The target is a peptidase C39 family protein from Tenacibaculum.

Target sequence: MDSLRKHRENEESKEFAETQSITFIPQPFNSMLCGQACLAMIMGKTINEICKDLGKDWSTCIQSDIMPFLNRNGYKTRLIKGVDIDFDEVPNSSIIRIAYPNEKAHFIIKSETKYIDPDYGIIQEVKANRKITHYLTYAKKTQ

Starting minibinder sequence: QPLAYYDEKAGRPVLGPGYVDAFIEYIRKYADIIGYEISEEDVEEVQEKVAEELIKLPESERADQANLIVMREVNKLQ

Backbone model:
């Protein structure tokens, strides 16, 4: 009895950053669909299906679009915002928001200790001149 | 406007004029990511090769495949 309750409570208090296998899906050339591409890869859908389900075929916001979409689609999420976030400290199963100098956001996934960029494919390292502004951990809820 | 088409005046496939700057930007960023010091001549060669590959695809597939095609052609320069 106590061990089962402790086990359940410990799992509920865990970060929801679980490792998940991801198959690369590129965003269309010259598009603003990096957020939708990340969601497509996580949920096993096409980018077009995500755009339709989200109701948005233009650039997404991690807090107002991506997080709520995952939450209502059976995922638990945790959004972390900050400065000087190191790429190495981001847990697996995270969407990472990278700032560019022109204030455009770009989204990549960290999965299985590598990065999946909707623009540039699977990469092992991200150049240090890119700054993380947020990351969003995701884990599919058990049914 | 098409991403690529056969230019009768040039006698070869070309990238759509409205996309050339976006392709050059993507080519240079990808070369930088992989650590290849890309020349102007390389950029022009990649543009030509990408145009050749894009026109082989149905129009509806070109945007979805363009990044992969660029990455492949830049990788060949190494």
């Amino acid at each position: 009895m106590d061990s089962l309750r402790k086990h359940r409570e410990n799992e509920e208090s865990k970060e929801f950053a679980e490792t998940q296998s991801i198959t690369f899906i590129p965003q269309p050339f010259n598009s603003m669909l990096c957020g939708q591409a990340c969601l497509a890869m996580i949920m096993g859908k096409t980018i077009n299906e995500i755009c339709k389900d989200l109701g948005k075929d233009w650039s997404t916001c991690i807090q107002s679009d991506i997080m709520p979409f995952l939450n209502r689609n059976g995922y638990k999420t945790r959004l972390i915002k900050g400065v000087d976030i190191d790429f190495d400290e981001v847990p697996n199963s995270s969407i990472i928001r990278i700032a560019y100098p022109n204030e455009k956001a770009h989204f990549i996934i960290k999965s299985e200790t590598k990065y999946i960029d909707p623009d540039y494919g699977i990469i092992q390292e991200v150049k240090a001149n890119r700054k993380i502004t947020h990351y969003l951990t995701y884990a599919k809820k058990t049914q | 406007q098409p991403l690529a088409y056969y230019d009768e005046k040039a006698g070869r496939p070309v990238l759509g004029p409205g996309y050339v700057d976006a392709f050059i930007e993507y080519i240079r960023k990808y070369a930088d990511i992989i650590g290849y010091e890309i020349s102007e001549e390389d950029v022009e060669e990649v543009q030509e090769k990408v145009a050749e590959e894009l026109i082989k695809l149905p129009e509806s597939e070109r945007a979805d495949q363009a990044n992969l095609i660029v990455m492949r052609e830049v990788n060949k320069l190494q």

The structures and outcomes described here are all computed predictions, and none has been tested by experiment.

The first step changes the binder from Y to I at position 30, in helix 1, and from A to I at position 63, in helix 3. Y30 rests against target Y120, while A63 shares a backbone hydrogen bond with target F29. On this prediction, the pair would make binding weaker. The variant cannot be placed reliably on the target and is dropped. A bulky, branched side chain at 63 may hinder the close approach of the backbones, although this step does not separate the substitutions.

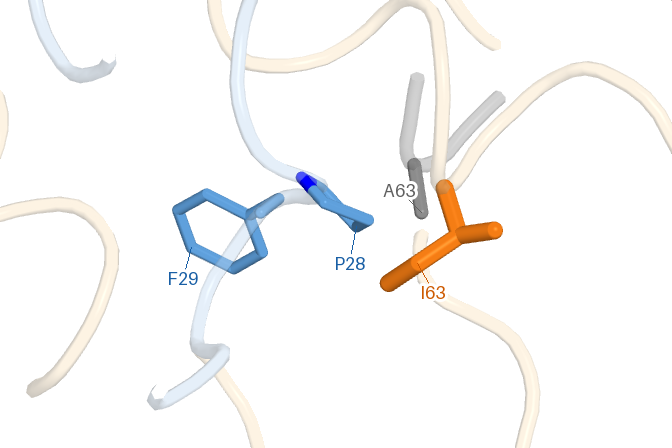
A to I at binder position 63, with the old side chain in gray, the new one in orange, and target P28 and F29 in blue. Here and below, any dashes link polar atoms that lie close in one sampled model; the text goes by what most predictions agree on, which may be fewer bonds.

The second step combines Y to Q at position 30 with D to N at position 64, in helix 3. The tyrosine lies against target Y120, and the aspartate grazes target P26 and P28. With these swapped in, the design ends up a weaker predicted binder and is set aside. No dependable bound structure emerges, but polar glutamine may be a poor partner for the target's aromatic ring.

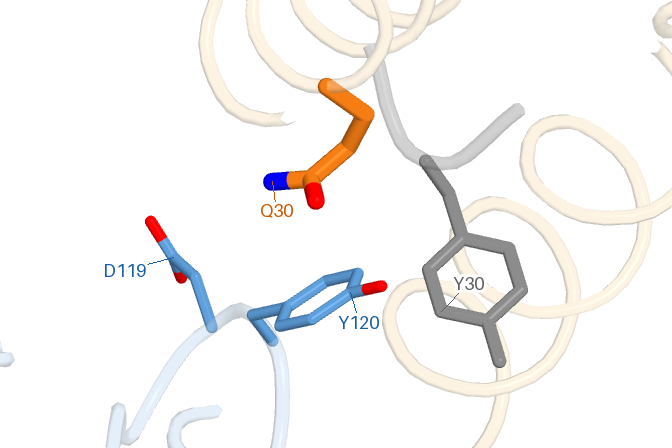
Y to Q at binder position 30, beside target D119 and Y120.

Next come Y to F at position 19, a loop residue touching target F29, and D to P at position 64, near target P26 and P28. With both in place, the binder is expected to bind much as before. Each new residue keeps its predecessor's contacts, and binder K29 gains a salt bridge to target E103. The hydroxyl at 19 and the charge at 64 both seem dispensable. The starting design remains the running best.

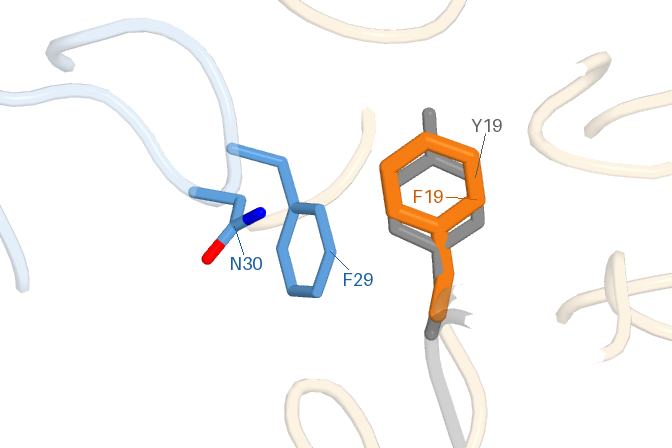
Y to F at binder position 19, with target F29 and N30.

The fourth step is K to R at position 29, where the helix 1 lysine leans on target Y120. The binder with this substitution is a predicted hit comparable to the running best, which stays unchanged. Arginine meets the same tyrosine, so one long, positively charged side chain apparently serves as well as the other in this setting.

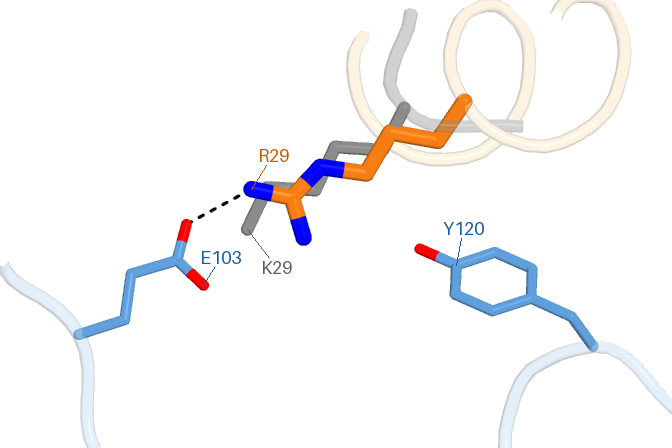
K to R at binder position 29, near target E103 and Y120.

The fifth step, N to S at position 67 in helix 3, replaces a residue that packs against target F29 and hydrogen-bonds to target D119. Applied to the running best, it is computed to be binding-neutral and is not kept. The shorter serine only brushes target P26, Q27, F29 and D119. Binder L3 also loses its packing with target F29, as does binder Y30 with target Y120. The contacts do not explain why these losses cost so little.

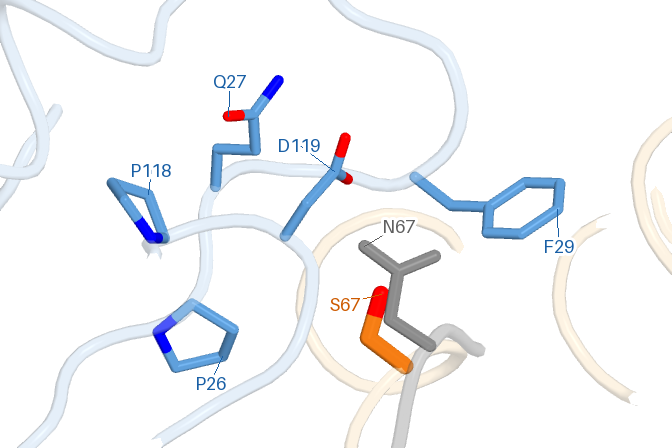
N to S at binder position 67, among target P26, Q27, F29, P118 and D119.

In the sixth step, A to S at position 63 alters the residue whose backbone bonds to that of target F29. On this prediction, serine would make binding no different, and alanine stays. The backbone bond survives, and serine adds a hydrogen bond to the same target backbone. That addition may merely repay the cost of taking a hydroxyl out of water.

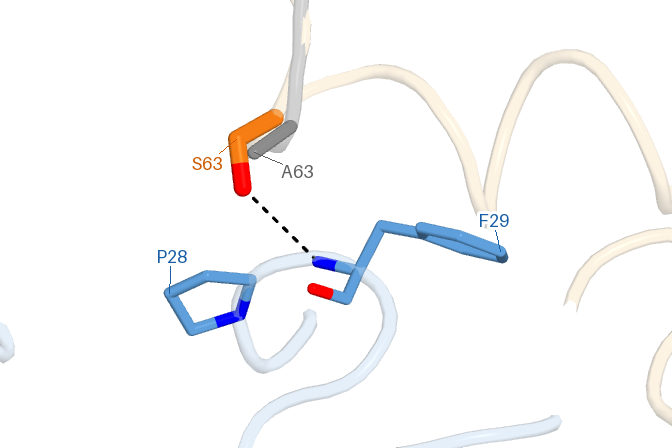
A to S at binder position 63, next to target P28 and F29.

The seventh step makes D to T at position 64, where aspartate skims target P26 and P28. Swapping in threonine leaves the modelled design binding just like the running best, so it is not carried forward. Threonine packs against target P28, and binder N67 gains a hydrogen bond to the backbone of target D119. A methyl group suits a proline ring, but the contact is probably too peripheral to matter.

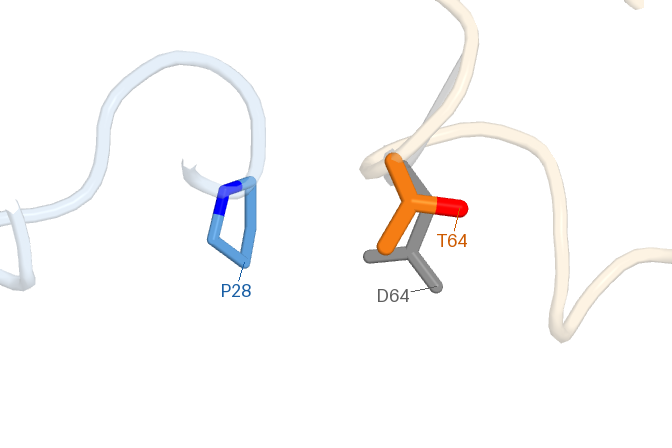
D to T at binder position 64, with target P28.

The eighth step pairs A to D at position 22 with F to A at position 23, helix 1 neighbours that both press against target F29. With these in place, the binder is predicted to bind far worse. It has no trustworthy bound arrangement and is discarded. Placing a charge beside the target's phenyl ring while removing an aromatic partner plausibly spoils a nonpolar pocket, though each substitution's share is unknown.

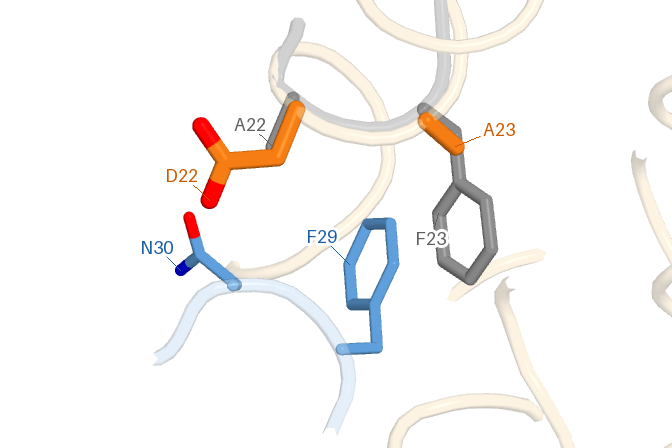
A to D at binder position 22 and F to A at 23, laid onto the earlier design's pose beside target F29 and N30.

The ninth step introduces Y to F at position 26, in helix 1, and M to N at position 71, in helix 3. Y26 contacts target D119 and Y120 and hydrogen-bonds to the D119 backbone, while M71 lies on target Y120. The binder with both is a stronger predicted hit and becomes the running best.

F26 gives up the hydrogen bond but keeps the packing and now also reaches target F29, whereas N71 only grazes target D119 and Y120. Binder K29 trades its contact with target Y120 for a salt bridge to target E103, which also comes close to the like-charged binder E25. Losing the hydroxyl may let the ring settle between the target's aromatic residues, but the gain belongs to the two substitutions together.

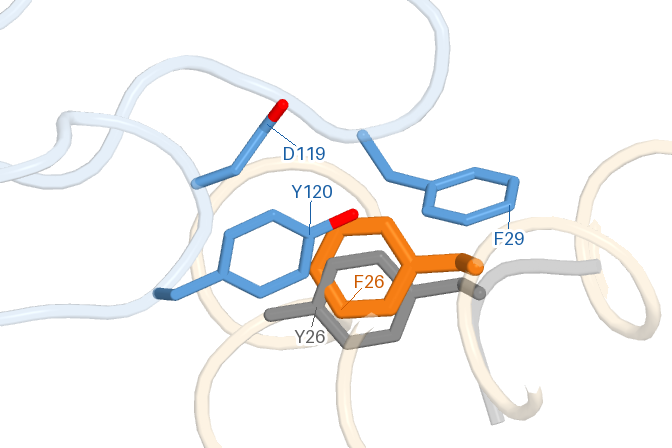
Y to F at binder position 26, with target F29, D119 and Y120.

The tenth step makes F to P at position 23, which contacts target F29, and K to Y at position 29, now salt-bridged to target E103. Applied to the running best, these strongly disfavor predicted binding and are rejected. The variant's placement is uncertain. Proline lacks the amide hydrogen a helix uses and may distort helix 1, while tyrosine cannot form the salt bridge, so either could contribute.

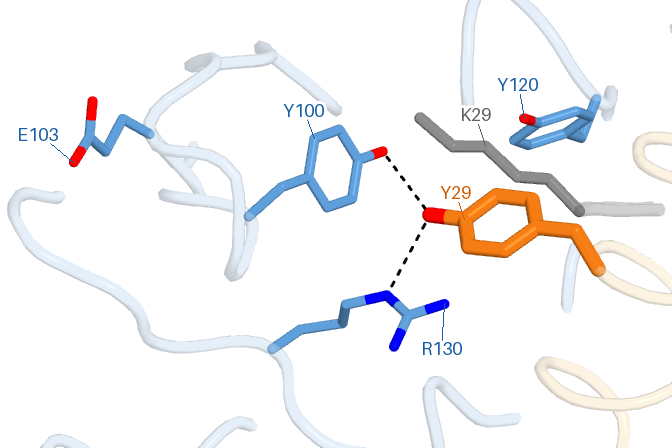
K to Y at binder position 29, among target Y100, E103, Y120 and R130.

The eleventh step is Y to E at position 5, a residue of strand 1 with no lasting target contact. On this prediction, glutamate would make binding stronger, and it joins the running best. E5 makes no steady contact either, although binder K29 regains its packing against target Y120. An indirect effect through charge or fold is possible, but the contacts do not establish a cause.

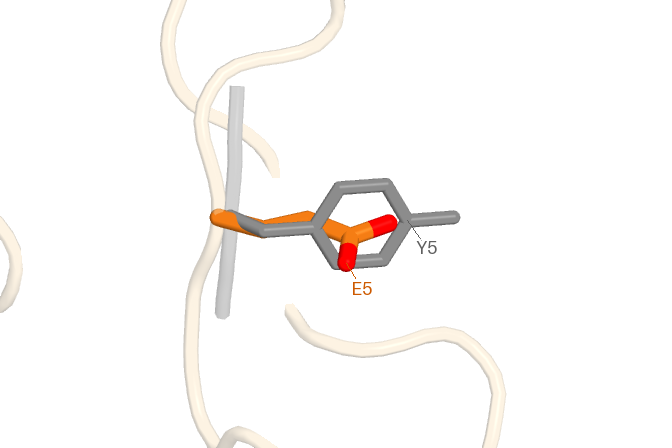
Y to E at binder position 5, with no target residue close enough to be drawn.

The twelfth step makes Y to I at position 30 alone, replacing a ring that lies against target Y120. With isoleucine swapped in, the design is expected to bind just like the running best, and tyrosine is retained. Binder I30 and I34 both pack on target Y120, while binder F26 and K29 cease to. Target D119 gains a salt bridge from binder K29 and a bond to its backbone from binder N71, but loses its hydrogen bond with binder N67. These exchanges seem to balance, which points to position 63 as the likelier problem in the first step, albeit in a different background.

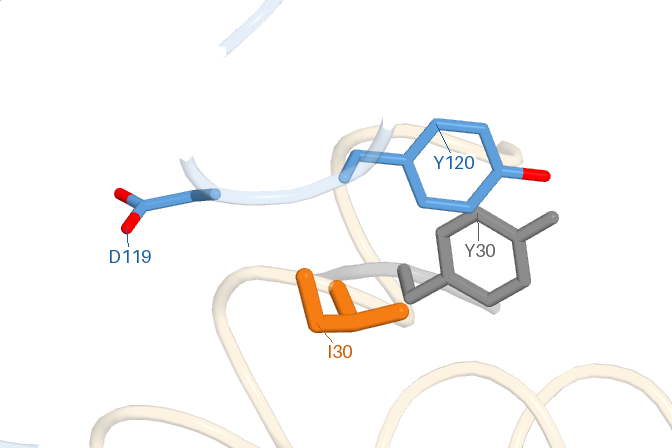
Y to I at binder position 30, beside target D119 and Y120.

The thirteenth step isolates D to N at position 64, in light contact with target P26 and P28. With asparagine in place, the modelled binder plausibly binds the same, and the running best stands. The light contacts persist, though binder K29 slips off target Y120. This tolerance suggests that glutamine at 30 was the liability in the second step, with the same caution about background.

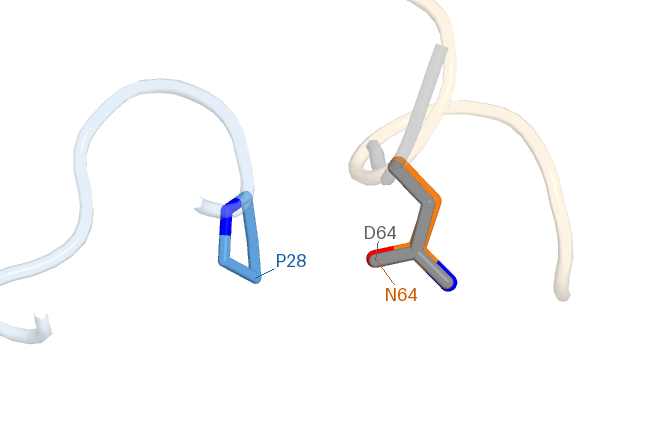
D to N at binder position 64, near target P28.

The fourteenth step is F to W at position 26, whose ring touches target F29, D119 and Y120. The binder with tryptophan is a far weaker predicted hit than the running best, so phenylalanine stays. No reliable complex is obtained. The larger indole probably overfills a space that accepts the single ring of phenylalanine or tyrosine.

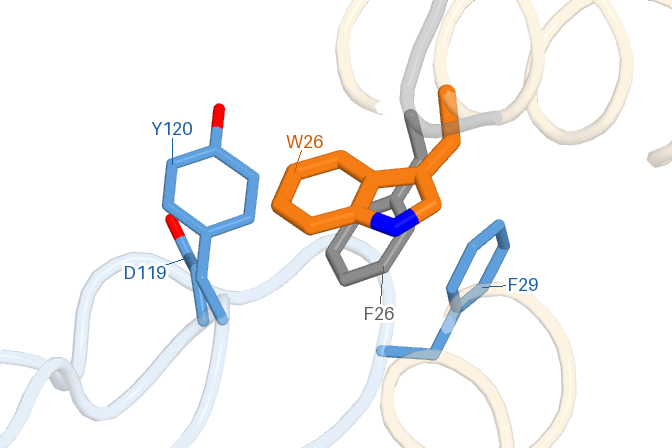
F to W at binder position 26, with target F29, D119 and Y120.

The fifteenth step couples G to D at position 18, a loop residue without steady target contact, to N to K at position 71, which brushes target D119, Y120 and G121. Applied to the running best, the pair disfavors computed binding and is dropped. D18 remains unengaged, and K71 only skims target F24, Y120 and G121. Binder L68 loses its packing with target F24 and P26, and the hydrogen bond from binder N67 moves to the backbone of target D119. Either lysine or the loss of a flexible glycine may shift how helix 3 sits.

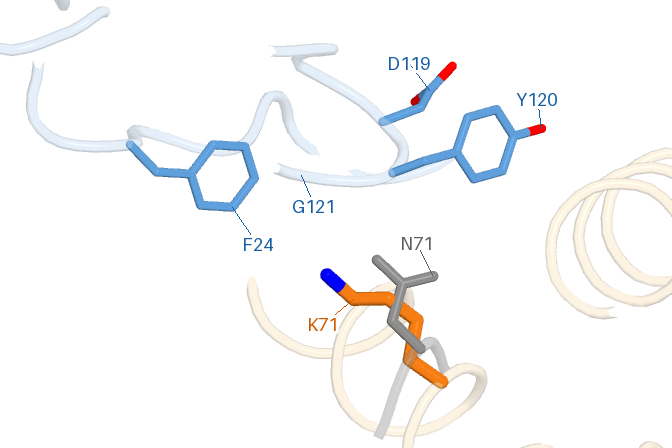
N to K at binder position 71, among target F24, D119, Y120 and G121.

The sixteenth step joins K to R at position 29, which rests on target Y120, with E to Q at position 53, a helix 2 residue lacking any persistent target contact. On this prediction, the pair would make binding stronger, and both are carried forward.

R29 packs against target Y100 as well as Y120, while Q53 still has no steady partner. The backbone of binder F26 now hydrogen-bonds to target Y120, and binder D32 and I33 pair backbone to backbone with target A128 and K127, respectively. Binder L68 loses its packing with target F24 and P26. Arginine's flat, charged end suits aromatic neighbours, but it was neutral alone in the fourth step, so the gain may depend on Q53 or on the substitutions adopted since.

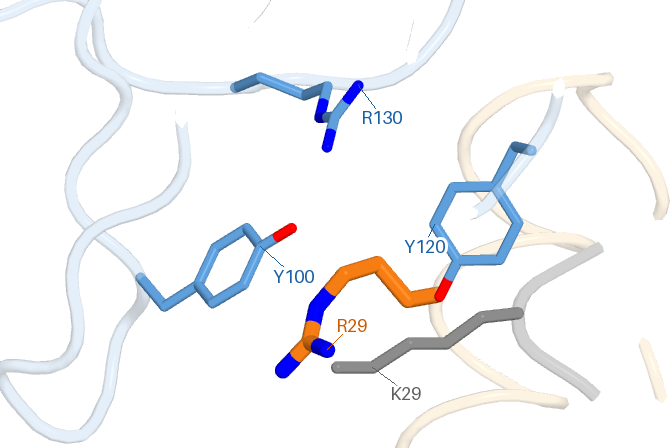
K to R at binder position 29, with target Y100, Y120 and R130.

The seventeenth step makes F to V at position 23 and F to Y at position 26. Both rings touch target F29, and F26 also engages target D119 and Y120. With these swapped in, the design ends up a far weaker predicted binder and is not kept. Its position on the target is unresolved. Because the starting design accommodates tyrosine at 26, suspicion falls more on valine, which is smaller than phenylalanine and less suited to a helix, though it is not tested alone.

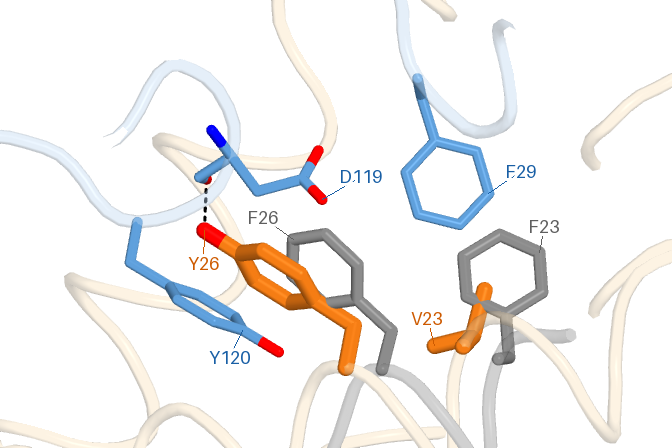
F to Y at binder position 26 and F to V at 23, beside target F29, D119 and Y120.

The eighteenth step is A to G at position 22, where alanine sits against target F29. With glycine in place, the binder is expected to bind far worse, and alanine is retained. G22 scarcely reaches target F29, and binder Y19 loses its packing with target N30. The methyl group probably both fills space beside the target's ring and steadies helix 1.

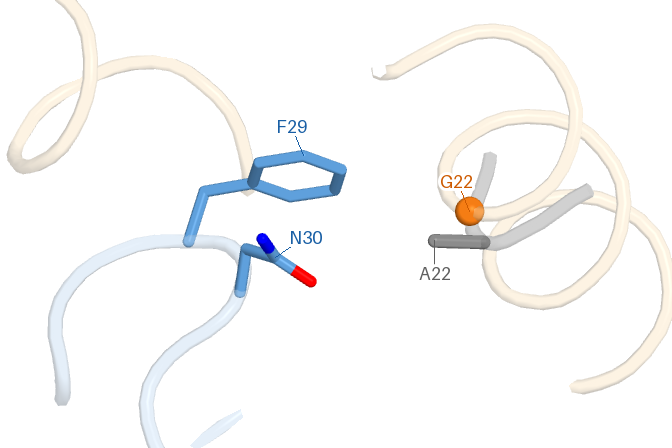
A to G at binder position 22, next to target F29 and N30.

The best design overall comes from the sixteenth step. It carries Y to E at position 5, Y to F at 26, K to R at 29, E to Q at 53 and M to N at 71. Its interface is modelled with confidence, and it is predicted to bind far better than the starting design.

Final sequence: QPLAEYDEKAGRPVLGPGYVDAFIEFIRRYADIIGYEISEEDVEEVQEKVAEQLIKLPESERADQANLIVNREVNKLQ

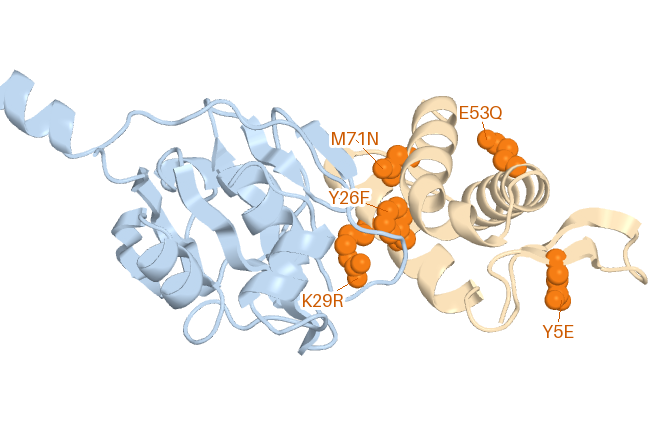
The whole final complex, with the target in pale blue, the binder in pale orange, and side chains that differ from the start as orange spheres.

Taken together, the predictions favor a binder that surrounds target F29 and covers target Y120. Binder L3, A22, F23, F26, A66 and N67 pack around the former, and A63 bonds to its backbone. The preferred side chains are a small nonpolar one at 22, phenylalanine at 23 and 26, and a small one, alanine or serine, at 63. Target Y120 is met by binder F26, R29, Y30, I33 and N71. Here the predictions favor an aromatic or aliphatic residue at 30 and a long, positive one at 29, with backbone hydrogen bonds from 32 and 33 extending the interface. Asparagines at 67 and 71 hydrogen-bond to target D119, although serine is tolerated at 67.

Binder position 64 accepts varied side chains, and positions outside the interface, such as 5, can still matter. The predictions argue most directly against glycine at 22 and tryptophan at 26. On the less certain evidence of paired substitutions, they also discourage replacing F23, placing a charge at 22, adding bulk at 63, using glutamine at 30, and combining aspartate at 18 with lysine at 71.